Interviewer: A phenylalanine on a loop borders a largely helical, hydrophobic site on our target, the anti-sigma factor antagonist from a Leptospiraceae bacterium.

The target sequence is: MSSDFNEEAEILSVVIQSGELLAIRLNEDLKMENAPEFFEGFQQALEDTHSTVVVDFSRIRFVDSSGVGILLKCAHSIRNRGGRFRILGLSRALLSVFKLAGLLKIFEVMENEQAQKEYPALFE

The starting minibinder is: NEFIEIMEEFIEKFKDNEEISDILRELLDKYEEEIEEKGESEDDEDDLFKYFEIFMQQFWDILQKAAEEENQ

Here is the predicted structure of the unmutated complex.
Amino acid sequence: MSSDFNEEAEILSVVIQSGELLAIRLNEDLKMENAPEFFEGFQQALEDTHSTVVVDFSRIRFVDSSGVGILLKCAHSIRNRGGRFRILGLSRALLSVFKLAGLLKIFEVMENEQAQKEYPALFE
Amino acid sequence: NEFIEIMEEFIEKFKDNEEISDILRELLDKYEEEIEEKGESEDDEDDLFKYFEIFMQQFWDILQKAAEEENQ
Repeated sequence: MSSDFNEEAEILSVVIQSGELLAIRLNEDLKMENAPEFFEGFQQALEDTHSTVVVDFSRIRFVDSSGVGILLKCAHSIRNRGGRFRILGLSRALLSVFKLAGLLKIFEVMENEQAQKEYPALFE
Repeated sequence: NEFIEIMEEFIEKFKDNEEISDILRELLDKYEEEIEEKGESEDDEDDLFKYFEIFMQQFWDILQKAAEEENQ
């Protein structure tokens, strides 16, 4: 069977890295197997000038406990430096579990209409 | 307090499962003991995130399955 892939798989894409904003998009479901890669990519993209981090979940539908743990570590580190950690694009299923888990306040989950107004480049 | 409120809701939700509710109660007791030891009534973000991480590590799969059943 021939390979269908000729691109390197990336756990995240940097969509905006300008001024005080870092906006990244998850490209793969966030799991124990790739959570360290996500954290490394996040740390490499983050600059001292970034006061707002936005993570776009619109391409993924699943997160395991390790993935949530890494997201919590990222959010904690940003808020410890006085920044904001925001999430947008949650699927209906992920929104349900985030709500049950009490994570909507922890991550500042954005509604799609607000996210479109504030971060239109993520919706191009 | 946000973590206390969340934990109380889950303890009630899982009250018929003694194994789960006992673990949740123990976690809440440790959190409450730690904040009382510091002599603060305010939320401490370091403690909040610490206990949220512990809670998610132990219960995320259960919560995710519960959310999937609601969507079915």

How do they meet?

Designer: Every structure and every effect on binding here is a computer prediction, not a measurement. The binder's third helix lays F49, F52, M56 and W60 across the site, while its first helix meets target residues L100 to G102 and K105.

Interviewer: What comes of F to A at position 49 and M to F at position 56, both in the binder's third helix?

Designer: A large predicted loss, with no reliable bound pose. Binder F49 originally covers target L72, A75, H76, R79 and I106, while M56 sits among target V68, L72, A101 and L103. Alanine probably leaves a gap, and a rigid ring may crowd the methionine's space.

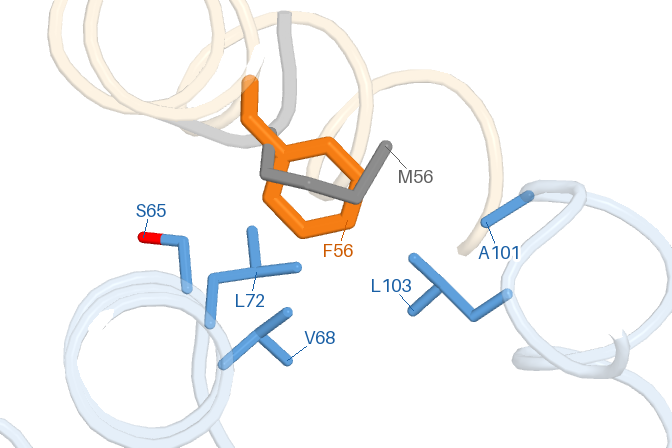
M to F at position 56, with the old side chain gray, the new one orange, and target residues including V68, L72 and L103 blue. Here and below, any dashes link polar atoms that lie close in one sampled model; a bond that most other predictions lack is treated as absent in the text.

Interviewer: What about E to L at position 2, K to E at position 13 and E to L at position 40?

Designer: Computed binding goes down sharply, and the mutant has no convincing placement. The first helix gives up E2, the salt bridge partner of target K105, and reverses a charge beside target L100. Position 40 is in a loop without steady target contact. No single substitution can be blamed.

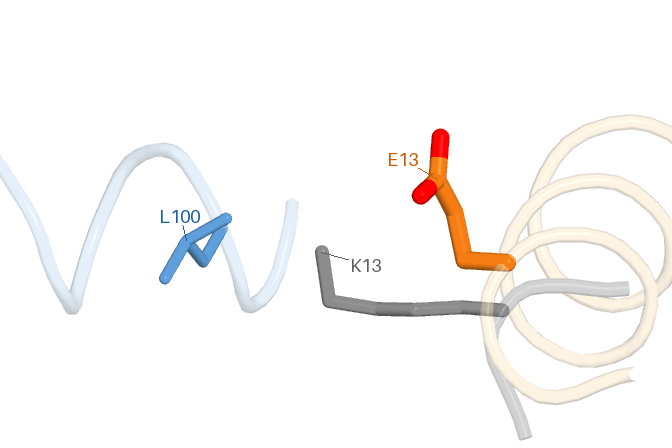
K to E at position 13 beside target L100, overlaid on the earlier design's pose.

Interviewer: And E to H at position 2, F to W at position 49 and N to L at position 71?

Designer: That mutant is computed to be unfavorable. Binder W49 reaches the same residues as phenylalanine, and L71 settles against target A93 and S96. But the salt bridges from binder position 2 to target K105 and binder E45 to target R79 disappear, which may outweigh the added packing.

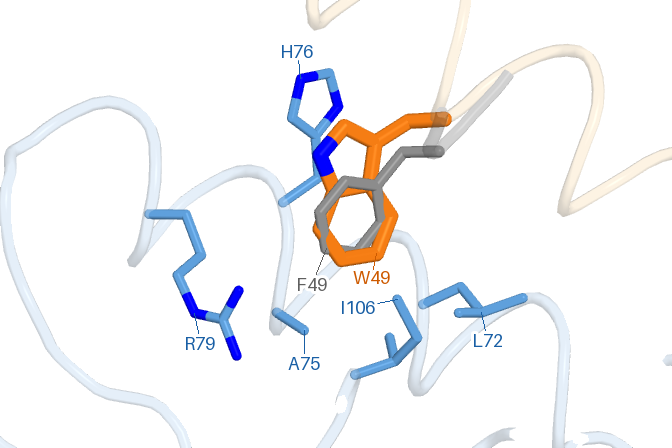
F to W at position 49 among target L72, A75, H76, R79 and I106.

Interviewer: Near the third helix's end, take A to K at position 67, E to P at position 70 and N to H at position 71.

Designer: Computed binding goes down. Binder K67 keeps alanine's contact with target V97 but loses S96, and neither P70 nor H71 holds on to the target. Proline may also fray the helix, since it cannot donate a backbone hydrogen bond.

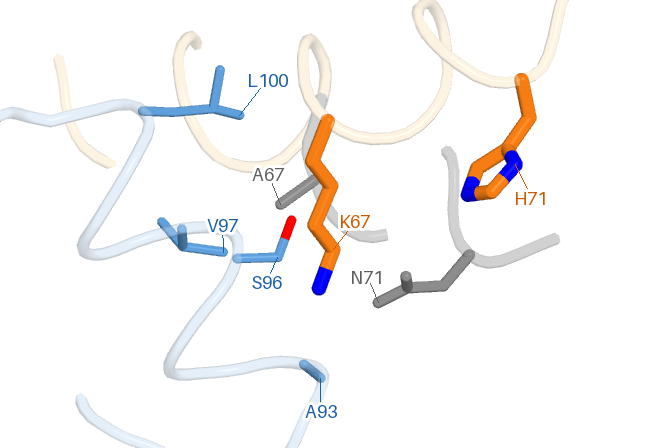
A to K at position 67 and N to H at position 71, near target A93, S96 and V97.

Interviewer: How about Q to K at position 57, W to V at position 60 and E to L at position 70?

Designer: The predicted loss is large, leaving no dependable pose. Binder W60 normally hydrogen bonds to the backbone of target V63 and nestles against V68, V97, F98 and L103. Valine can neither fill that space nor make that bond, so it is my main suspect among the three.

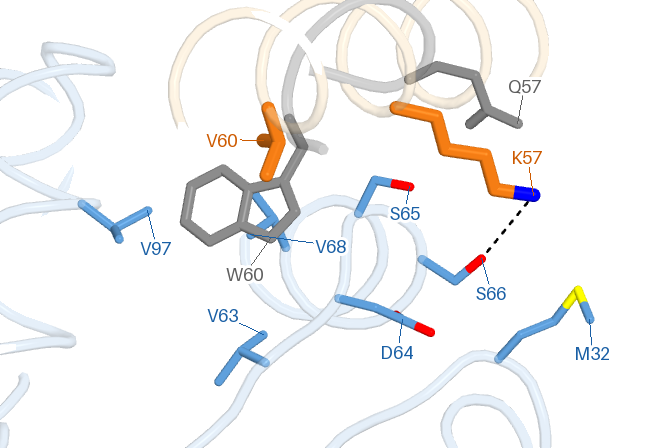
W to V at position 60 and Q to K at position 57, with target V63, S65, V68 and V97.

Interviewer: What follows from L to Q at position 48 and E to K at position 53?

Designer: Computed binding goes far down, and no clear complex emerges. In the starting design, binder L48 rests on target I106 and binder E53 on target L72. Glutamine may weaken a hydrophobic contact, while lysine may be repelled by nearby target K73.

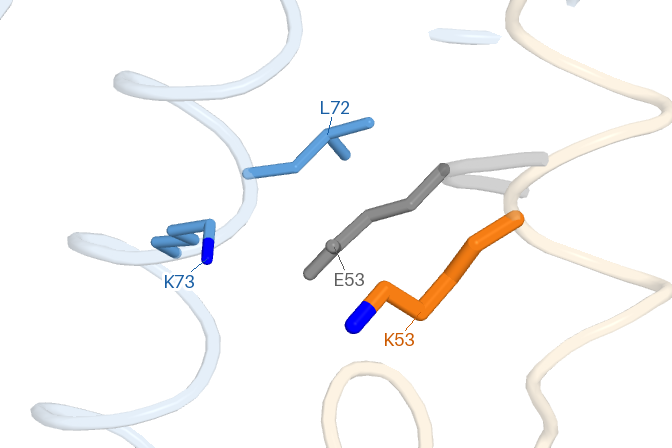
E to K at position 53 near target L72 and K73, overlaid on the earlier design's pose.

Interviewer: Consider E to N at position 2, E to D at position 45 and E to R at position 53.

Designer: A predicted loss. Binder D45 preserves the salt bridge to target R79, but N2 loses the one to K105. Binder R53 lies against target L72 and now K73, bringing like charges together. Either change could contribute.

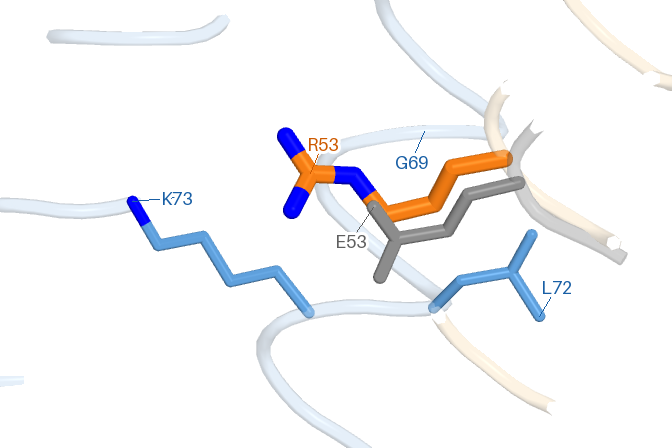
E to R at position 53, with target G69, L72 and K73.

Interviewer: What about I to V at position 11, E to V at position 53 and Q to L at position 64?

Designer: Computed binding goes up, and this becomes the working design. Binder L64 gives up glutamine's hydrogen bond to the backbone of target V63, keeps the loop phenylalanine, F62, and adds V97. Binder V53 stays on target L72, and V11 makes no lasting contact. Nonpolar side chains plausibly suit both patches. The first helix's contacts also shift: E2 pairs with target R79, F3 meets H76 and I106, and F10 loses its packing.

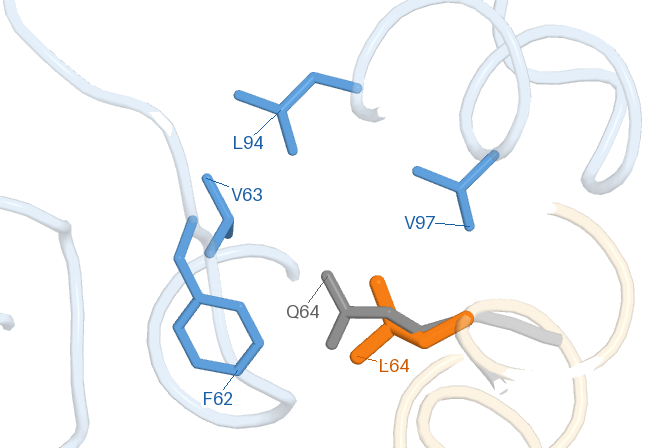
Q to L at position 64, with target F62, V63, L94 and V97.

Interviewer: From there, what do K to I at position 13 and D to H at position 46 do?

Designer: They are computed to be strongly unfavorable, with no trustworthy pose. In the working design, binder K13 hydrogen bonds to the backbone of target L100, and binder D46 to target H76 and N80. Isoleucine cannot make the first bond, and histidine may fit the others poorly.

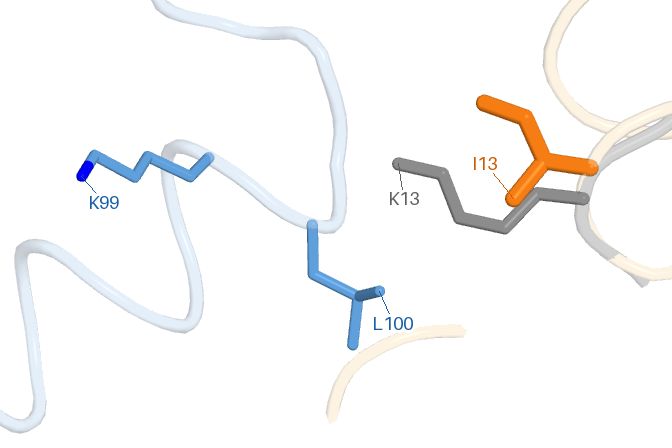
K to I at position 13 beside target L100, overlaid on the earlier design's pose.

Interviewer: And F to R at position 10, with I to L at position 62?

Designer: A predicted gain, so both carry forward. Binder F10 only grazes target L100, whereas R10 hydrogen bonds to its backbone and lies along A101 and G102. Arginine's long stem and donor tip seem suited to this helix end. Binder L62 has no steady target contact, though its share is not isolated. Elsewhere, binder F59 gains target L100 and A101, while binder I6 and E9 lose target K105.

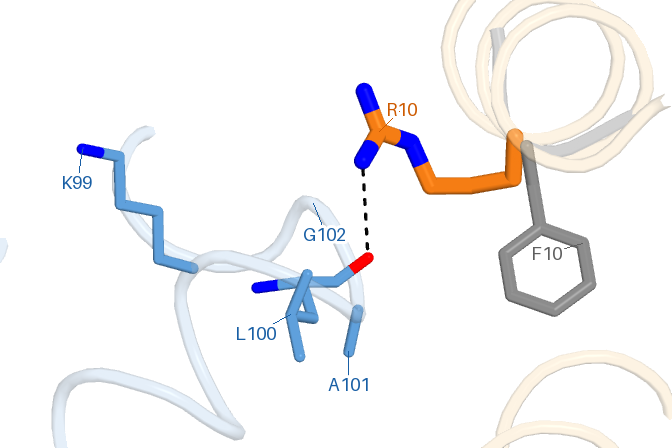
F to R at position 10, with target K99, L100, A101 and G102.

Interviewer: What happens with D to N at position 46 and A to I at position 67?

Designer: The pair is computed to be favorable and joins the working design. Binder D46 by now only brushes target H76, and N46 makes no steady contact. Binder I67 just reaches target V97, on which binder L64 regains its packing. These small differences do not fully explain the result.

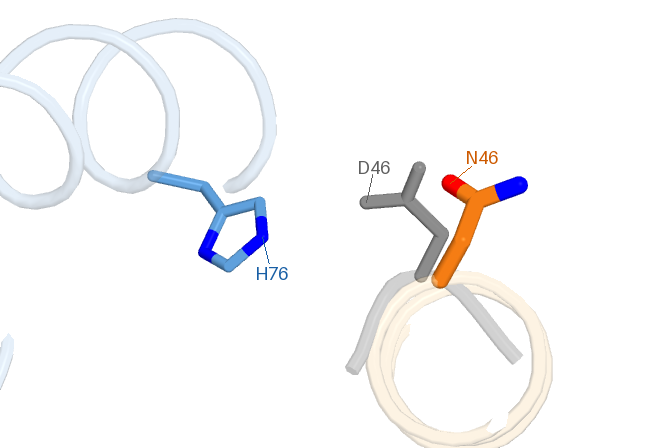
D to N at position 46 near target H76.

Interviewer: Take Q to E at position 57 and W to F at position 60.

Designer: Computed binding goes down. Binder F60 retains most of tryptophan's packing but cannot hydrogen bond to the backbone of target V63. Binder E57 still touches target S65 and G69 but loses the bond to the S65 backbone. Losing these donors may be the cost, although first-helix contacts also shift.

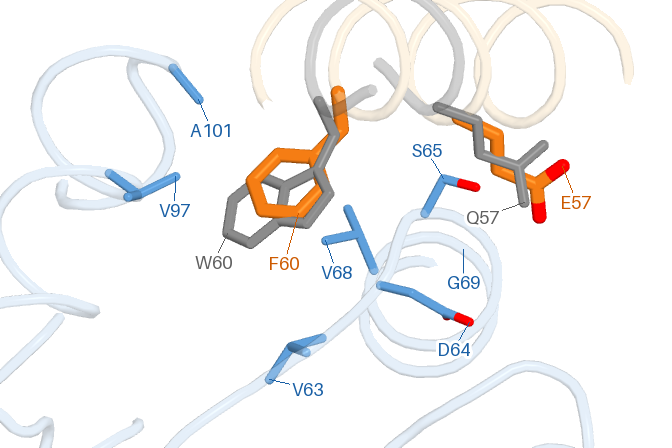
W to F at position 60 and Q to E at position 57, with target V63, S65, V68 and G69.

Interviewer: How about I to F at position 6 and K to A at position 38?

Designer: Computed binding is essentially unchanged, so the working design stays. Binder F6 keeps target I106 and adds G102, but binder F3 loses target H76 and I106, perhaps an even trade. Position 38, in the second helix, has no steady contact either way.

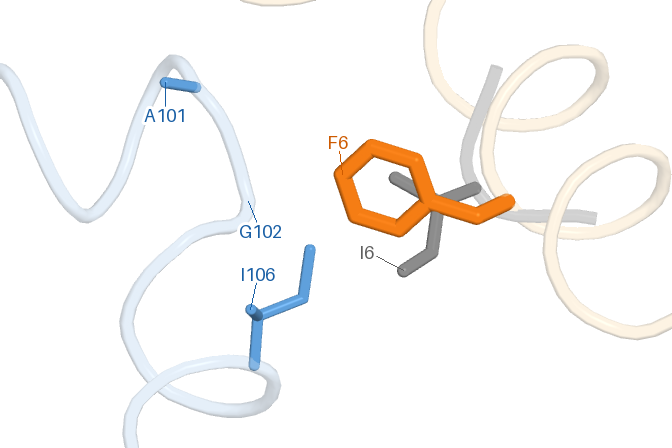
I to F at position 6, with target A101, G102 and I106.

Interviewer: And F to Y at position 14, with F to K at position 59?

Designer: A large predicted loss, without a credible pose. Binder F14 and F59 both cover target L100, and F59 also meets A101. Burying a charge there is probably costly, and tyrosine's hydroxyl may add to the penalty.

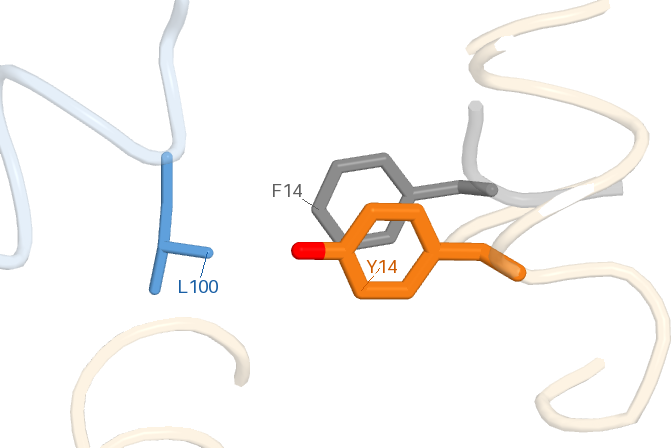
F to Y at position 14 beside target L100, overlaid on the earlier design's pose.

Interviewer: What of F to L at position 49, M to I at position 56 and Q to M at position 57?

Designer: Computed binding holds about level, and the substitutions are not kept. Binder L49 retains target H76 but lets go of L72 and K73, while binder I56 adds target V68. Binder M57 preserves glutamine's packing without its hydrogen bond. New contacts, including a bond from binder N46 to target H76, may compensate.

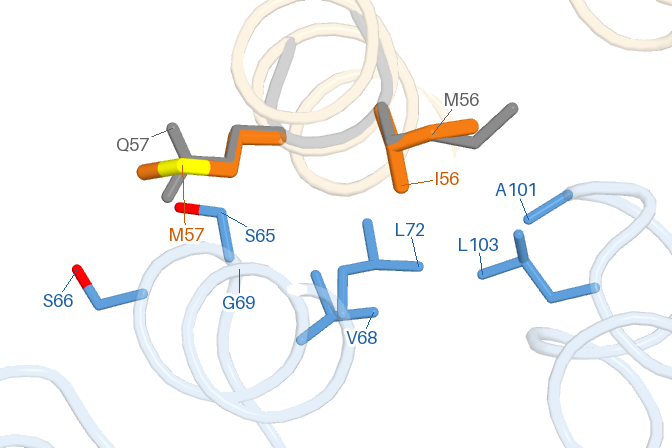
M to I at position 56 and Q to M at position 57, with target S65, V68, G69, L72 and L103.

Interviewer: Consider F to R at position 3, F to Y at position 49 and Q to A at position 57.

Designer: This mutant is computed to be unfavorable. Binder Y49 adds a hydrogen bond to the backbone of target L72, but R3 only skims H76, where F3 covers both H76 and I106. Binder A57 loses target G69 and the bond to S65. The lost contacts plausibly outweigh the new ones.

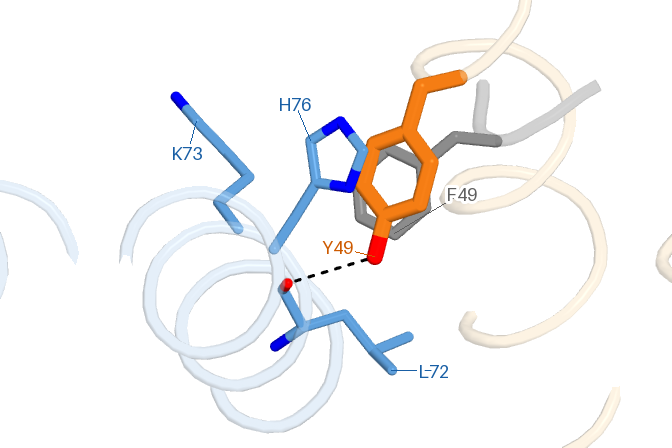
F to Y at position 49, with target L72, K73 and H76.

Interviewer: Which design comes out best overall?

Designer: The working design with R10, V11, N46, V53, L62, L64 and I67, a large predicted gain over the start with a confidently modelled interface.

Its sequence is: NEFIEIMEERVEKFKDNEEISDILRELLDKYEEEIEEKGESEDDENDLFKYFVIFMQQFWDLLLKAIEEENQ

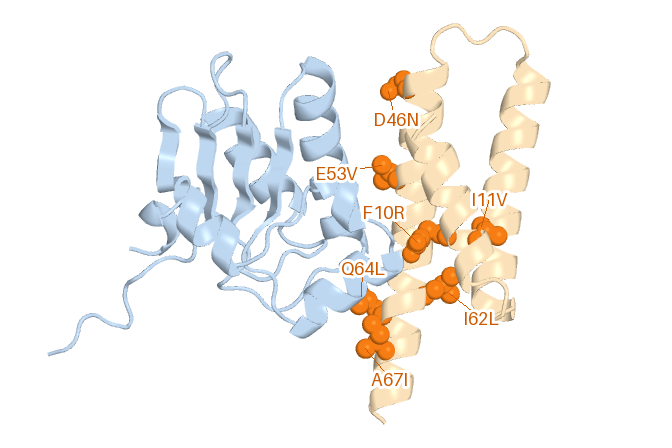
The whole final complex, with the target pale blue, the binder pale orange, and side chains that differ from the start as orange spheres.

Interviewer: So what does this target want from a binder?

Designer: The predictions favor a hydrophobic face with hydrogen bond donors aimed at the target's backbone, though grouped substitutions make each assignment an inference. Binder W60 combines both, filling the space by target V68, V97 and F98 while bonding to V63. Around it, they favor nonpolar side chains at binder positions 49, 52, 53 and 56 over target L72, and leucine at 64 against target F62 and V97. Arginine at 10 and phenylalanines at 14 and 59 engage target L100, while binder E2 and F3 hold the edge by target R79 and H76.

They disfavor mutants that shrink W60, strip position 49 to alanine, remove the acid at 2, put positive charge at 53, or make positions 14 and 59 more polar. Larger rings at 49 bring no predicted gain in these combinations, while leucine there and methionine at 57 appear tolerated alongside isoleucine at 56.